# Fitting an antibody to a charged helical face of a chorismate mutase domain

This site asks a binder to handle two kinds of chemistry at once. Its helices carry arginines and acidic side chains, which are costly to strip of water without offering a partner, while valines, isoleucines and a proline lie exposed among them and along a neighbouring loop. The target is a chorismate mutase domain-containing protein from Micrococcales, and the binder is an antibody Fv.

Target: MTHPSPVGSEPLADIRTAIDRIDEDIIGLIGVREGWVEAAGKAKALSTEVVVETVDAPARVRQVIEVARARAAAAGASEDVVEATYRAMIGAFIELERGVHRTATEQS

Starting Fv: VH: QVQLQQSGPELVRPGVSVKISCKGSGYTFANYFMHWVKQSHAESLEWIGVIDPEYRGINYNQKFKDKATMTVDISSSTAYLELARLTSEDSAIYYCARFDYVYFALDYWGQGTLVTVSS VL: DIVMTQTPKFLLVSAGDKVTITCKASQSIGNWLTWYQQKPGQSPKLLIYYAKNRYTGVPDRFTGSGYGTDFTFTISTVQAEDLAVYFCQQSSTDDLTFGGGTKVEIK

A model of the two together, with the target as the first chain:
């Protein structure tokens, strides 16, 4: 990441421009993440012959959130801000994955 | 507005089975887990288990593994709880409740189904 | 199973009083704790998630705090409509467990 940090004297327009540049990178990474979530939904649809009937993991979500908090602390970011962001993102992607899975199982 | 509408009260004899329904509306049924919770007394809530309508996974509380059977019918947006070989200890209010990953909590509950097992 | 010990079991208070309820987990649960309100004749309703966050529409007088094993739920200025049983619940494991409940009565 090559984004500059503020020095404290910037005009608001320049601050907003810096944030807008960062948002482009975040959205790009969300797009990459979406591709892998789609792959997960399709892969789960192909697992029709595996007899494993456990709920897909609240444990995985707990792990992702706990890792995100630890990474935020190490990076000097607010843990609460990062956690809130990840919970919303994970929720949206869980809905996406389920939709992809439903479509893939209907086509097979 | 999310709603979970449960079937009405059951008065049954010992040894019989009962099947409770929970119809979800106002949301995409298959996107959320459904949990079942037993309330024996005003201050006694016990988790029975969870069923995932989309991926068809089921986890039971070990205490209820031989008592309860959870199923879903996605086409009617309805979850079911069947209780087998009822005894007086099964007399309780039974709730369905939706799990939401954003809150990681049971954000909407059905109105409850009273099951009374007469001796 | 994680045991959730909730105290007190019962509170009789006057309108305007501060209510404090505690919940102690038998092992660390991080912030994976939820508070529910159950008014007489009703099903439980979500109040507080992740130990401290108010659910949509929950008034500011309801607050939660804590991390790990010790959690606190507070009603800063209790009102007549707050008559209910309050439950904590952990979701740190897949086997959800509830506290024993605290009945709050007014007057």
């Amino acid at each position: 990441m090559t984004h500059p940090s503020p020095v404290g004297s910037e005009p608001l327009a320049d601050i907003r421009t810096a944030i807008d540049r960062i948002d482009e990178d975040i959205i790009g990474l969300i797009g990459v993440r979406e591709g892998w979530v789609e792959a997960a939904g399709k892969a789960k649809a192909l697992s029709t012959e595996v007899v494993v009937e456990t709920v897909d993991a609240p444990a995985r979500v707990r792990q992702v959130i706990e890792v995100a908090r630890a990474r935020a602390a190490a990076a000097g970011a607010s843990e609460d801000v990062v956690e809130a962001t990840y919970r919303a993102m994970i929720g949206a992607f869980i809905e996406l994955e389920r939709g992809v899975h439903r479509t893939a199982t209907e086509q097979s | 507005q999310v709603q979970l509408q449960q079937s009405g009260p059951e008065l049954v004899r010992p040894g019989v089975s009962v099947k409770i329904s929970c119809k979800g509306s106002g949301y995409t049924f298959a996107n959320y887990f459904m949990h079942w919770v037993k309330q024996s007394h005003a201050e006694s809530l016990e988790w029975i288990g969870v069923i995932d309508p989309e991926y068809r996974g089921i986890n039971y509380n070990q205490k209820f593994k031989d008592k309860a059977t959870m199923t879903v019918d996605i086409s009617s947006s309805t979850a079911y709880l069947e209780l087998a070989r009822l005894t007086s200890e099964d007399s309780a209010i039974y709730y369905c409740a939706r799990f939401d990953y954003v809150y990681f909590a049971l954000d909407y509950w059905g109105q409850g189904t009273l099951v009374t097992v007469s001796s | 199973d994680i045991v959730m010990t909730q105290t007190p079991k019962f509170l009789l208070v006057s309108a305007g009083d501060k209510v404090t309820i505690t919940c102690k987990a038998s092992q660390s649960i991080g912030n994976w704790l939820t508070w529910y309100q159950q008014k007489p004749g009703q099903s439980p309703k979500l109040l507080i998630y992740y130990a401290k966050n108010r659910y949509t529409g929950v008034p500011d007088r309801f607050t939660g705090s804590g991390y790990g094993t010790d959690f606190t739920f507070t009603i800063s200025t209790v009102q007549a409509e707050d008559l209910a049983v309050y439950f904590c619940q952990q979701s740190s494991t897949d086997d959800l467990t509830f506290g024993g409940g605290t009945k709050v009565e007014i007057k």

All structures and changes in binding described here are computed, not measured. Numbering is sequential along each chain. Antibody residues carry VH or VL, and unprefixed residues belong to the target. Each variant is built on the reference, the best design so far.

## 1. VH Y101F + VL N53S

VH Y101, in CDR-H3, rests against V61 and I94, while VL N53 has no lasting target contact. With both mutations in place, the Fv is predicted to bind better, and it becomes the reference. The phenylalanine keeps those neighbours and adds A57 and P58; the serine remains unengaged. Removing a hydroxyl should suit this nonpolar patch, although neither mutation is isolated.

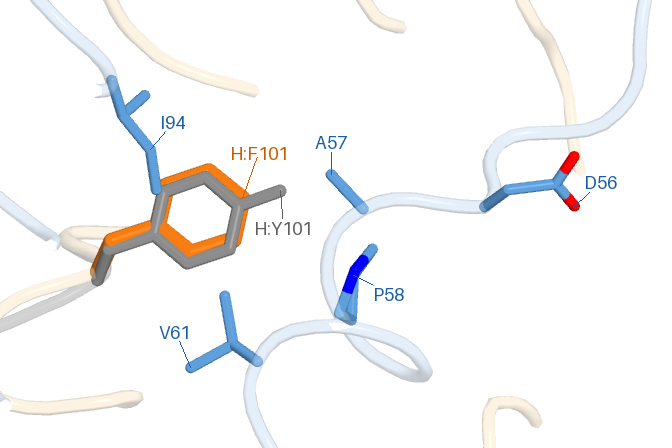
VH Y101F beside A57, P58, V61 and I94, with the old side chain gray, the new one orange and target residues blue. In every panel, a dashed line is a polar contact in that particular model; the discussion ignores those that don't recur across predictions.

## 2. VH D52G

VH D52, in CDR-H2, forms a salt bridge with R98. The mutation is predicted to reduce affinity sharply. No reliable bound arrangement emerges, so there are no new contacts to interpret. Losing a countercharge for R98 is a likely cause, and glycine may also loosen the loop.

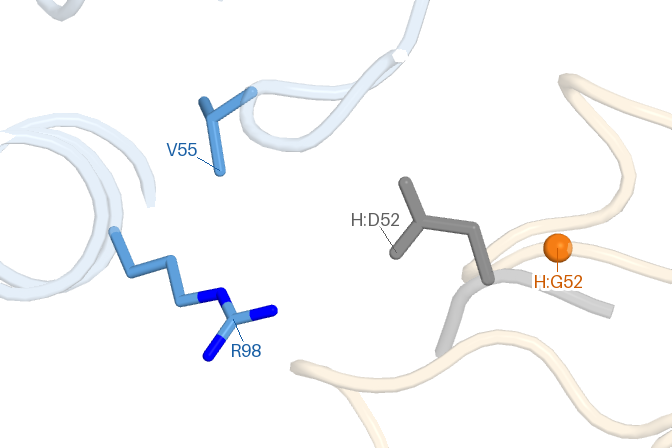
The site of VH D52G, with V55 and R98.

## 3. VH A30G + VH D52G

Both original residues engage R98, VH A30 through a backbone hydrogen bond and VH D52 through its charge. The pair yields a much looser binder in the prediction, again with an uncertain placement. VH D52G does comparable damage alone, so we learn little about VH A30G.

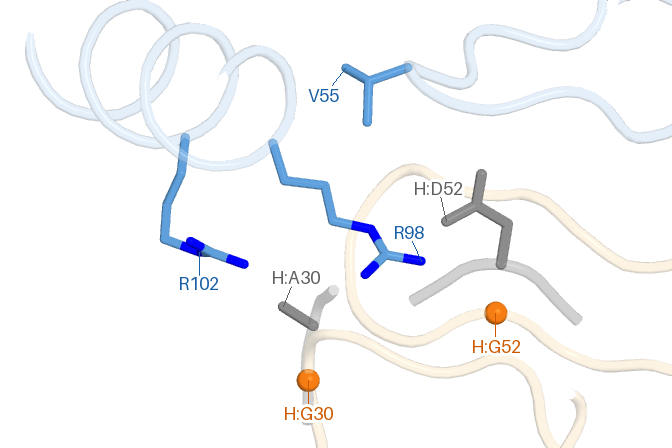
The sites of VH A30G + VH D52G, with V55, R98 and R102.

## 4. VH F101L

The ring of VH F101 covers A57, P58, V61 and I94. This variant is expected to bind about as strongly as the reference, which stays. Leucine reaches the same residues, and VH F33 picks up A57. The patch seems to need hydrophobic bulk without requiring aromaticity.

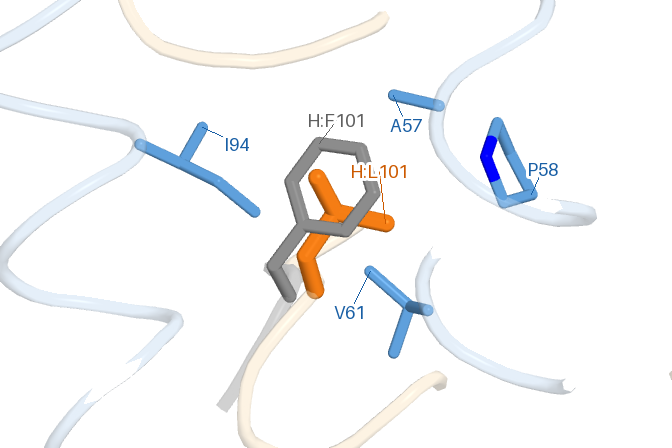
VH F101L beside A57, P58, V61 and I94.

## 5. VH Y55N

VH Y55 lies against K44, R98 and H101 and hydrogen-bonds to E97. There is reason to expect weaker binding from this mutation. Asparagine touches only V52, while VH E54 gains a salt bridge to R98 but loses its packing on R102. The short amide probably cannot replace the broad surface that a ring offers these side chains.

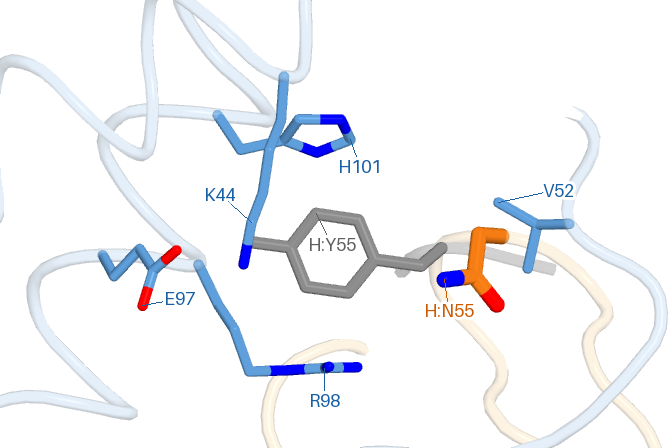
VH Y55N with K44, V52, E97, R98 and H101.

## 6. VL T93I + VL D94E

In CDR-L3, VL T93 grazes R62 and VL D94 forms a salt bridge with it. The computed effect is destabilizing for binding. Both contacts survive the substitutions, but across the interface VH I58 loses its backbone hydrogen bond to E53, and VH N59 lets go of V55. The bulkier pair may shift the Fv, though the local contacts do not explain the loss.

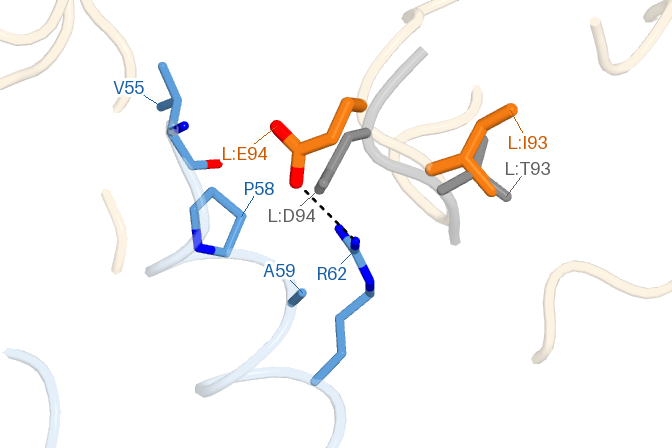
VL T93I + VL D94E with V55, P58, A59 and R62.

## 7. VH Y55F + VL Y50L

Each tyrosine combines packing with a hydrogen bond, VH Y55 bonding to E97 and VL Y50 to R87. With both replaced, the Fv is predicted to bind worse. Phenylalanine retains K44, R98 and H101 and adds T54, and leucine still leans on R87. Both hydrogen bonds disappear, however, as do those from VH I58 and VH N59 to the target loop's backbone. These polar losses may be responsible, but we cannot apportion them between the mutations.

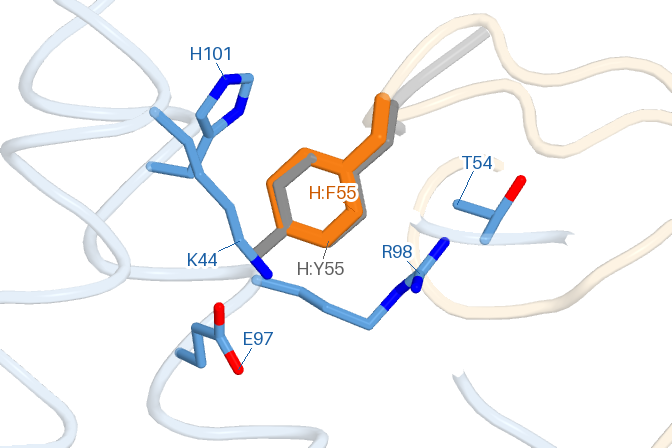
VH Y55F with K44, T54, E97, R98 and H101.

## 8. VH D52L + VH Y55K

This variant replaces the aspartate paired with R98 and the ring spanning K44, R98 and H101. It is predicted to lower affinity greatly. Leucine meets T54 instead, and lysine finds no stable partner. VH A30 and VH E54 lose contacts with R98, VH N31 loses its bond to R102, and VL D94 comes close to the like-charged D56. Trading an acid for a base beside this cationic cluster probably displaces the Fv.

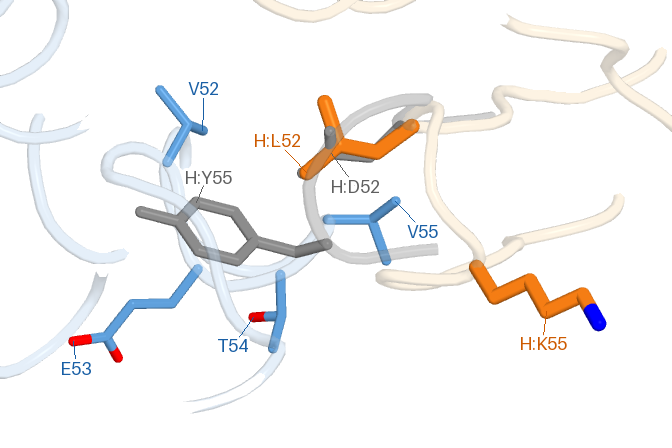
VH D52L + VH Y55K with V52, E53, T54 and V55, the old binder superposed on the new pose.

## 9. VL Y50E

VL Y50, in CDR-L2, packs against R87 and hydrogen-bonds to it. Glutamate yields a binder modelled as roughly equivalent, and the reference is kept. It forms a salt bridge with R87, and the VH V102 backbone gains a hydrogen bond to that arginine. But the new carboxylate also sits against E83, so repulsion may cancel the attraction.

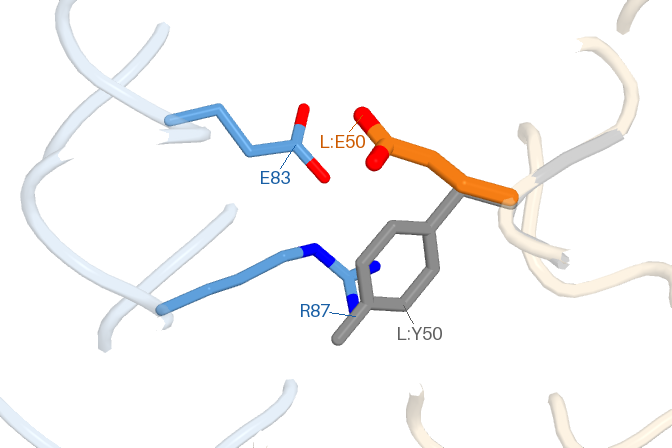
VL Y50E with E83 and R87.

## 10. VH Y55F + VH G57A

VH Y55 supplies the hydrogen bond to E97 along with its ring contacts, while VH G57 just brushes E53, T54 and V55. This variant is predicted to bind about as well as the reference and is not retained. Phenylalanine keeps K44 and H101, and alanine settles against T54 and V55. Either the hydroxyl is dispensable or the added methyl compensates for it.

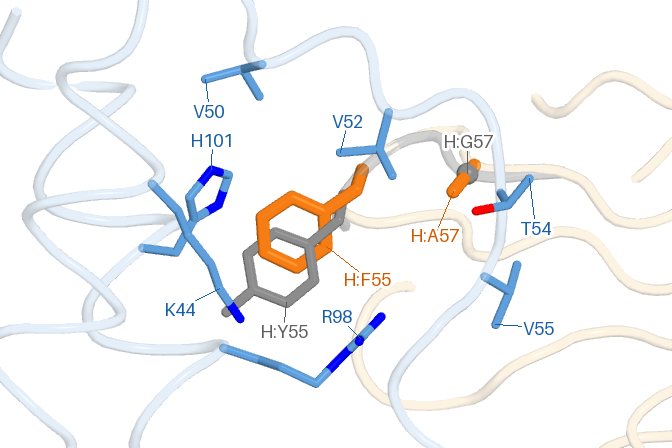
VH Y55F + VH G57A with K44, T54, V55, R98 and H101.

## 11. VH F33L

VH F33, in CDR-H1, sits against V55 and P58. There is reason to expect much stronger binding here, and this variant becomes the reference. Leucine touches the same residues, so the contacts alone do not explain the gain. A smaller, branched side chain may fit this nonpolar spot more comfortably than a rigid ring.

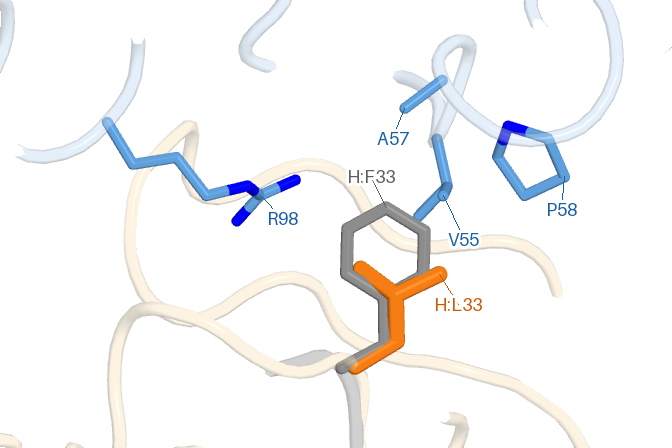
VH F33L with V55, A57, P58 and R98.

## 12. VH E54Y + VH G57I

VH E54 packs along R98, H101 and R102, hydrogen-bonds to H101 and the R102 backbone, and forms a salt bridge with R102. VH G57 skims the target loop. The predicted effect is strongly destabilizing. Tyrosine keeps the packing and makes backbone hydrogen bonds, and isoleucine reaches V52 and V55. Yet the salt bridge is gone, along with the bonds from VH N31 to R102 and VH I58 to E53. Lost charge pairing and crowding of the loop could both contribute.

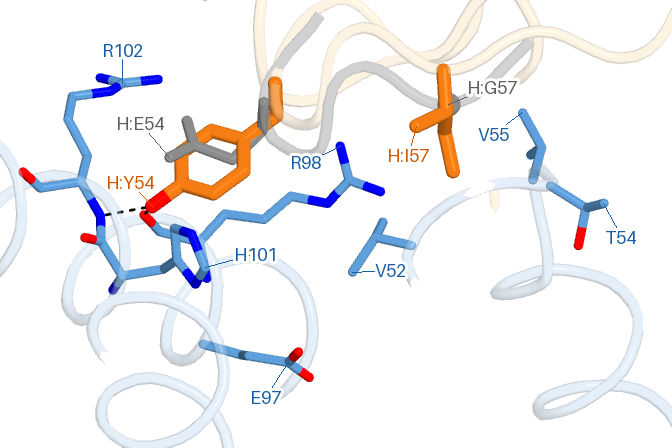
VH E54Y + VH G57I with V52, V55, R98, H101 and R102.

## 13. VH E54R

Here the glutamate paired with R102 changes alone. With arginine in its place, the Fv is expected to bind far worse. The new side chain keeps the packing and bonds to the R98 backbone, but brings positive charge close to R102. VH N31 loses R102, and the distant salt bridge between VL K52 and D80 opens. Packing apparently cannot substitute for the right charge here.

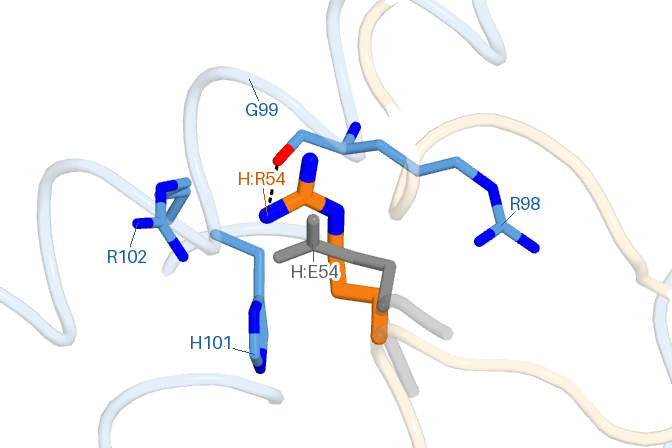
VH E54R with R98, H101 and R102.

## 14. VH N31H + VH F104S

VH N31 touches E95 and hydrogen-bonds to R102, while VH F104 covers P58, V61 and R62. Together the mutations are predicted to cut affinity substantially. Histidine lies against E95 and R98 without the R102 bond, and serine gives up the ring's packing for a hydrogen bond to R87. Either loss could matter, since both an arginine partner and hydrophobic cover are removed.

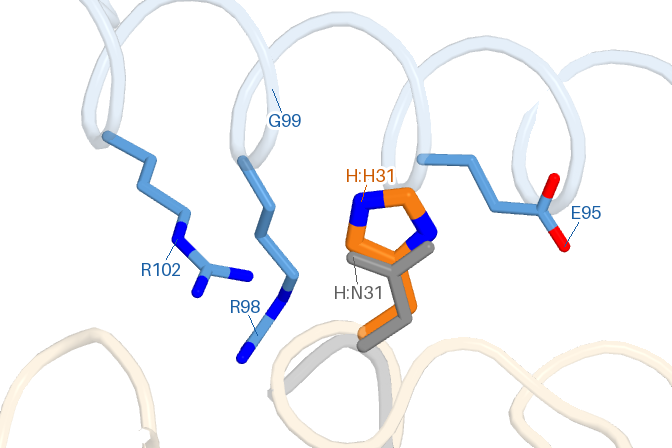
VH N31H with E95, R98 and R102.

## 15. VH L33Y

VH L33 nestles against V55 and P58. Tyrosine yields a far looser binder in the model. It touches the same residues, and VH N31 even gains a backbone hydrogen bond to R98, so again the contacts give no explanation. Both aromatics tried here fare much worse than leucine, which suggests limited room.

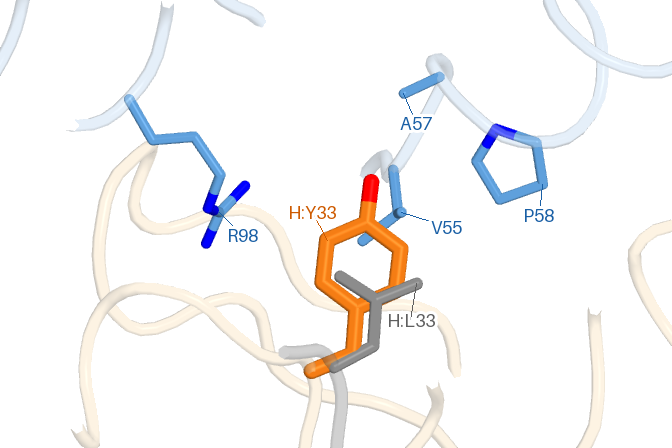
VH L33Y with V55, A57, P58 and R98.

## 16. VH F101Q

In the current reference, VH F101 contacts A57, P58, I94 and R98. The glutamine variant is predicted to bind less strongly. It keeps only I94, while VL W32 loses its hydrogen bond to E66 and VL K52 its salt bridge to D80. Since leucine is tolerated here, the amide's polarity is a likelier problem than the missing ring.

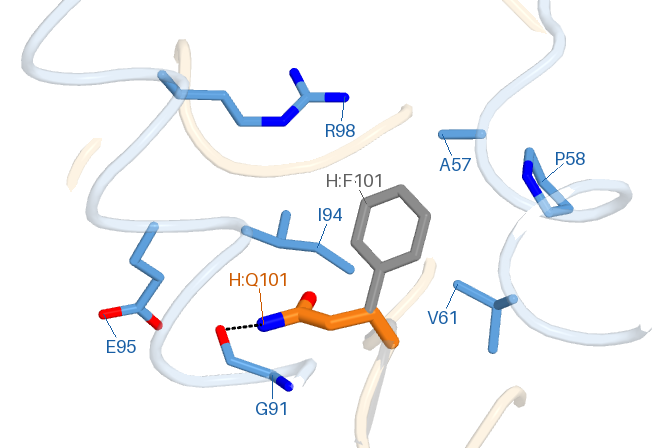
VH F101Q with A57, P58, V61, I94 and R98.

## 17. VH L33E + VH F104L

VH L33 packs against V55 and P58, and VH F104 against P58, V61 and R62. There is reason to expect much weaker binding from this pair. Glutamate keeps only P58, and leucine falls short of R62. Despite some new packing elsewhere, VH N59 releases V55 and VL N31 loses its hydrogen bond to E83. Burying a carboxylate in nonpolar surroundings is a plausible cost, though the smaller side chain at VH 104 may share responsibility.

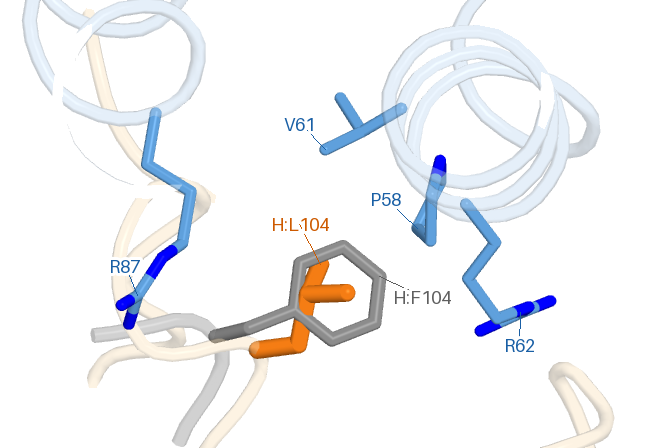
VH F104L with P58, V61, R62 and R87.

## What this target asks of a binder

The best design is variant 11, carrying VH F33L + VH Y101F + VL N53S. It is predicted to bind far better than the starting Fv, with a confidently modelled interface.

Final Fv: VH: QVQLQQSGPELVRPGVSVKISCKGSGYTFANYLMHWVKQSHAESLEWIGVIDPEYRGINYNQKFKDKATMTVDISSSTAYLELARLTSEDSAIYYCARFDFVYFALDYWGQGTLVTVSS VL: DIVMTQTPKFLLVSAGDKVTITCKASQSIGNWLTWYQQKPGQSPKLLIYYAKSRYTGVPDRFTGSGYGTDFTFTISTVQAEDLAVYFCQQSSTDDLTFGGGTKVEIK

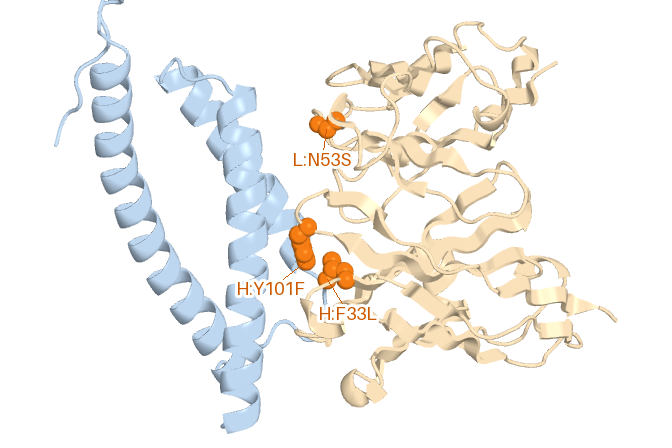
The final complex, with the target pale blue, the binder pale orange and side chains that differ from the start as orange spheres.

The predictions favor well-fitted hydrophobic side chains over V55, A57, P58, V61 and I94. That means leucine at VH 33, rather than an aromatic, and phenylalanine or leucine at VH 101. Phenylalanine is the safest choice at VH 104, although it is only ever replaced alongside another mutation.

Around this patch, they favor acids at VH 52 and VH 54 to meet R98 and R102, with a ring at VH 55 against K44 and H101. On the light chain, R87 accepts tyrosine or glutamate at VL 50, and the best design keeps VL W32 and VL D94 on R62.

The changes to avoid, by these predictions, are removing either CDR-H2 acid, placing positive charge beside the target's arginines, and putting polar side chains on the hydrophobic patch. Preserving the hydrogen bonds from VH I58 and VH N59 to the target loop also looks prudent, as several variants predicted to bind more weakly lose one or both.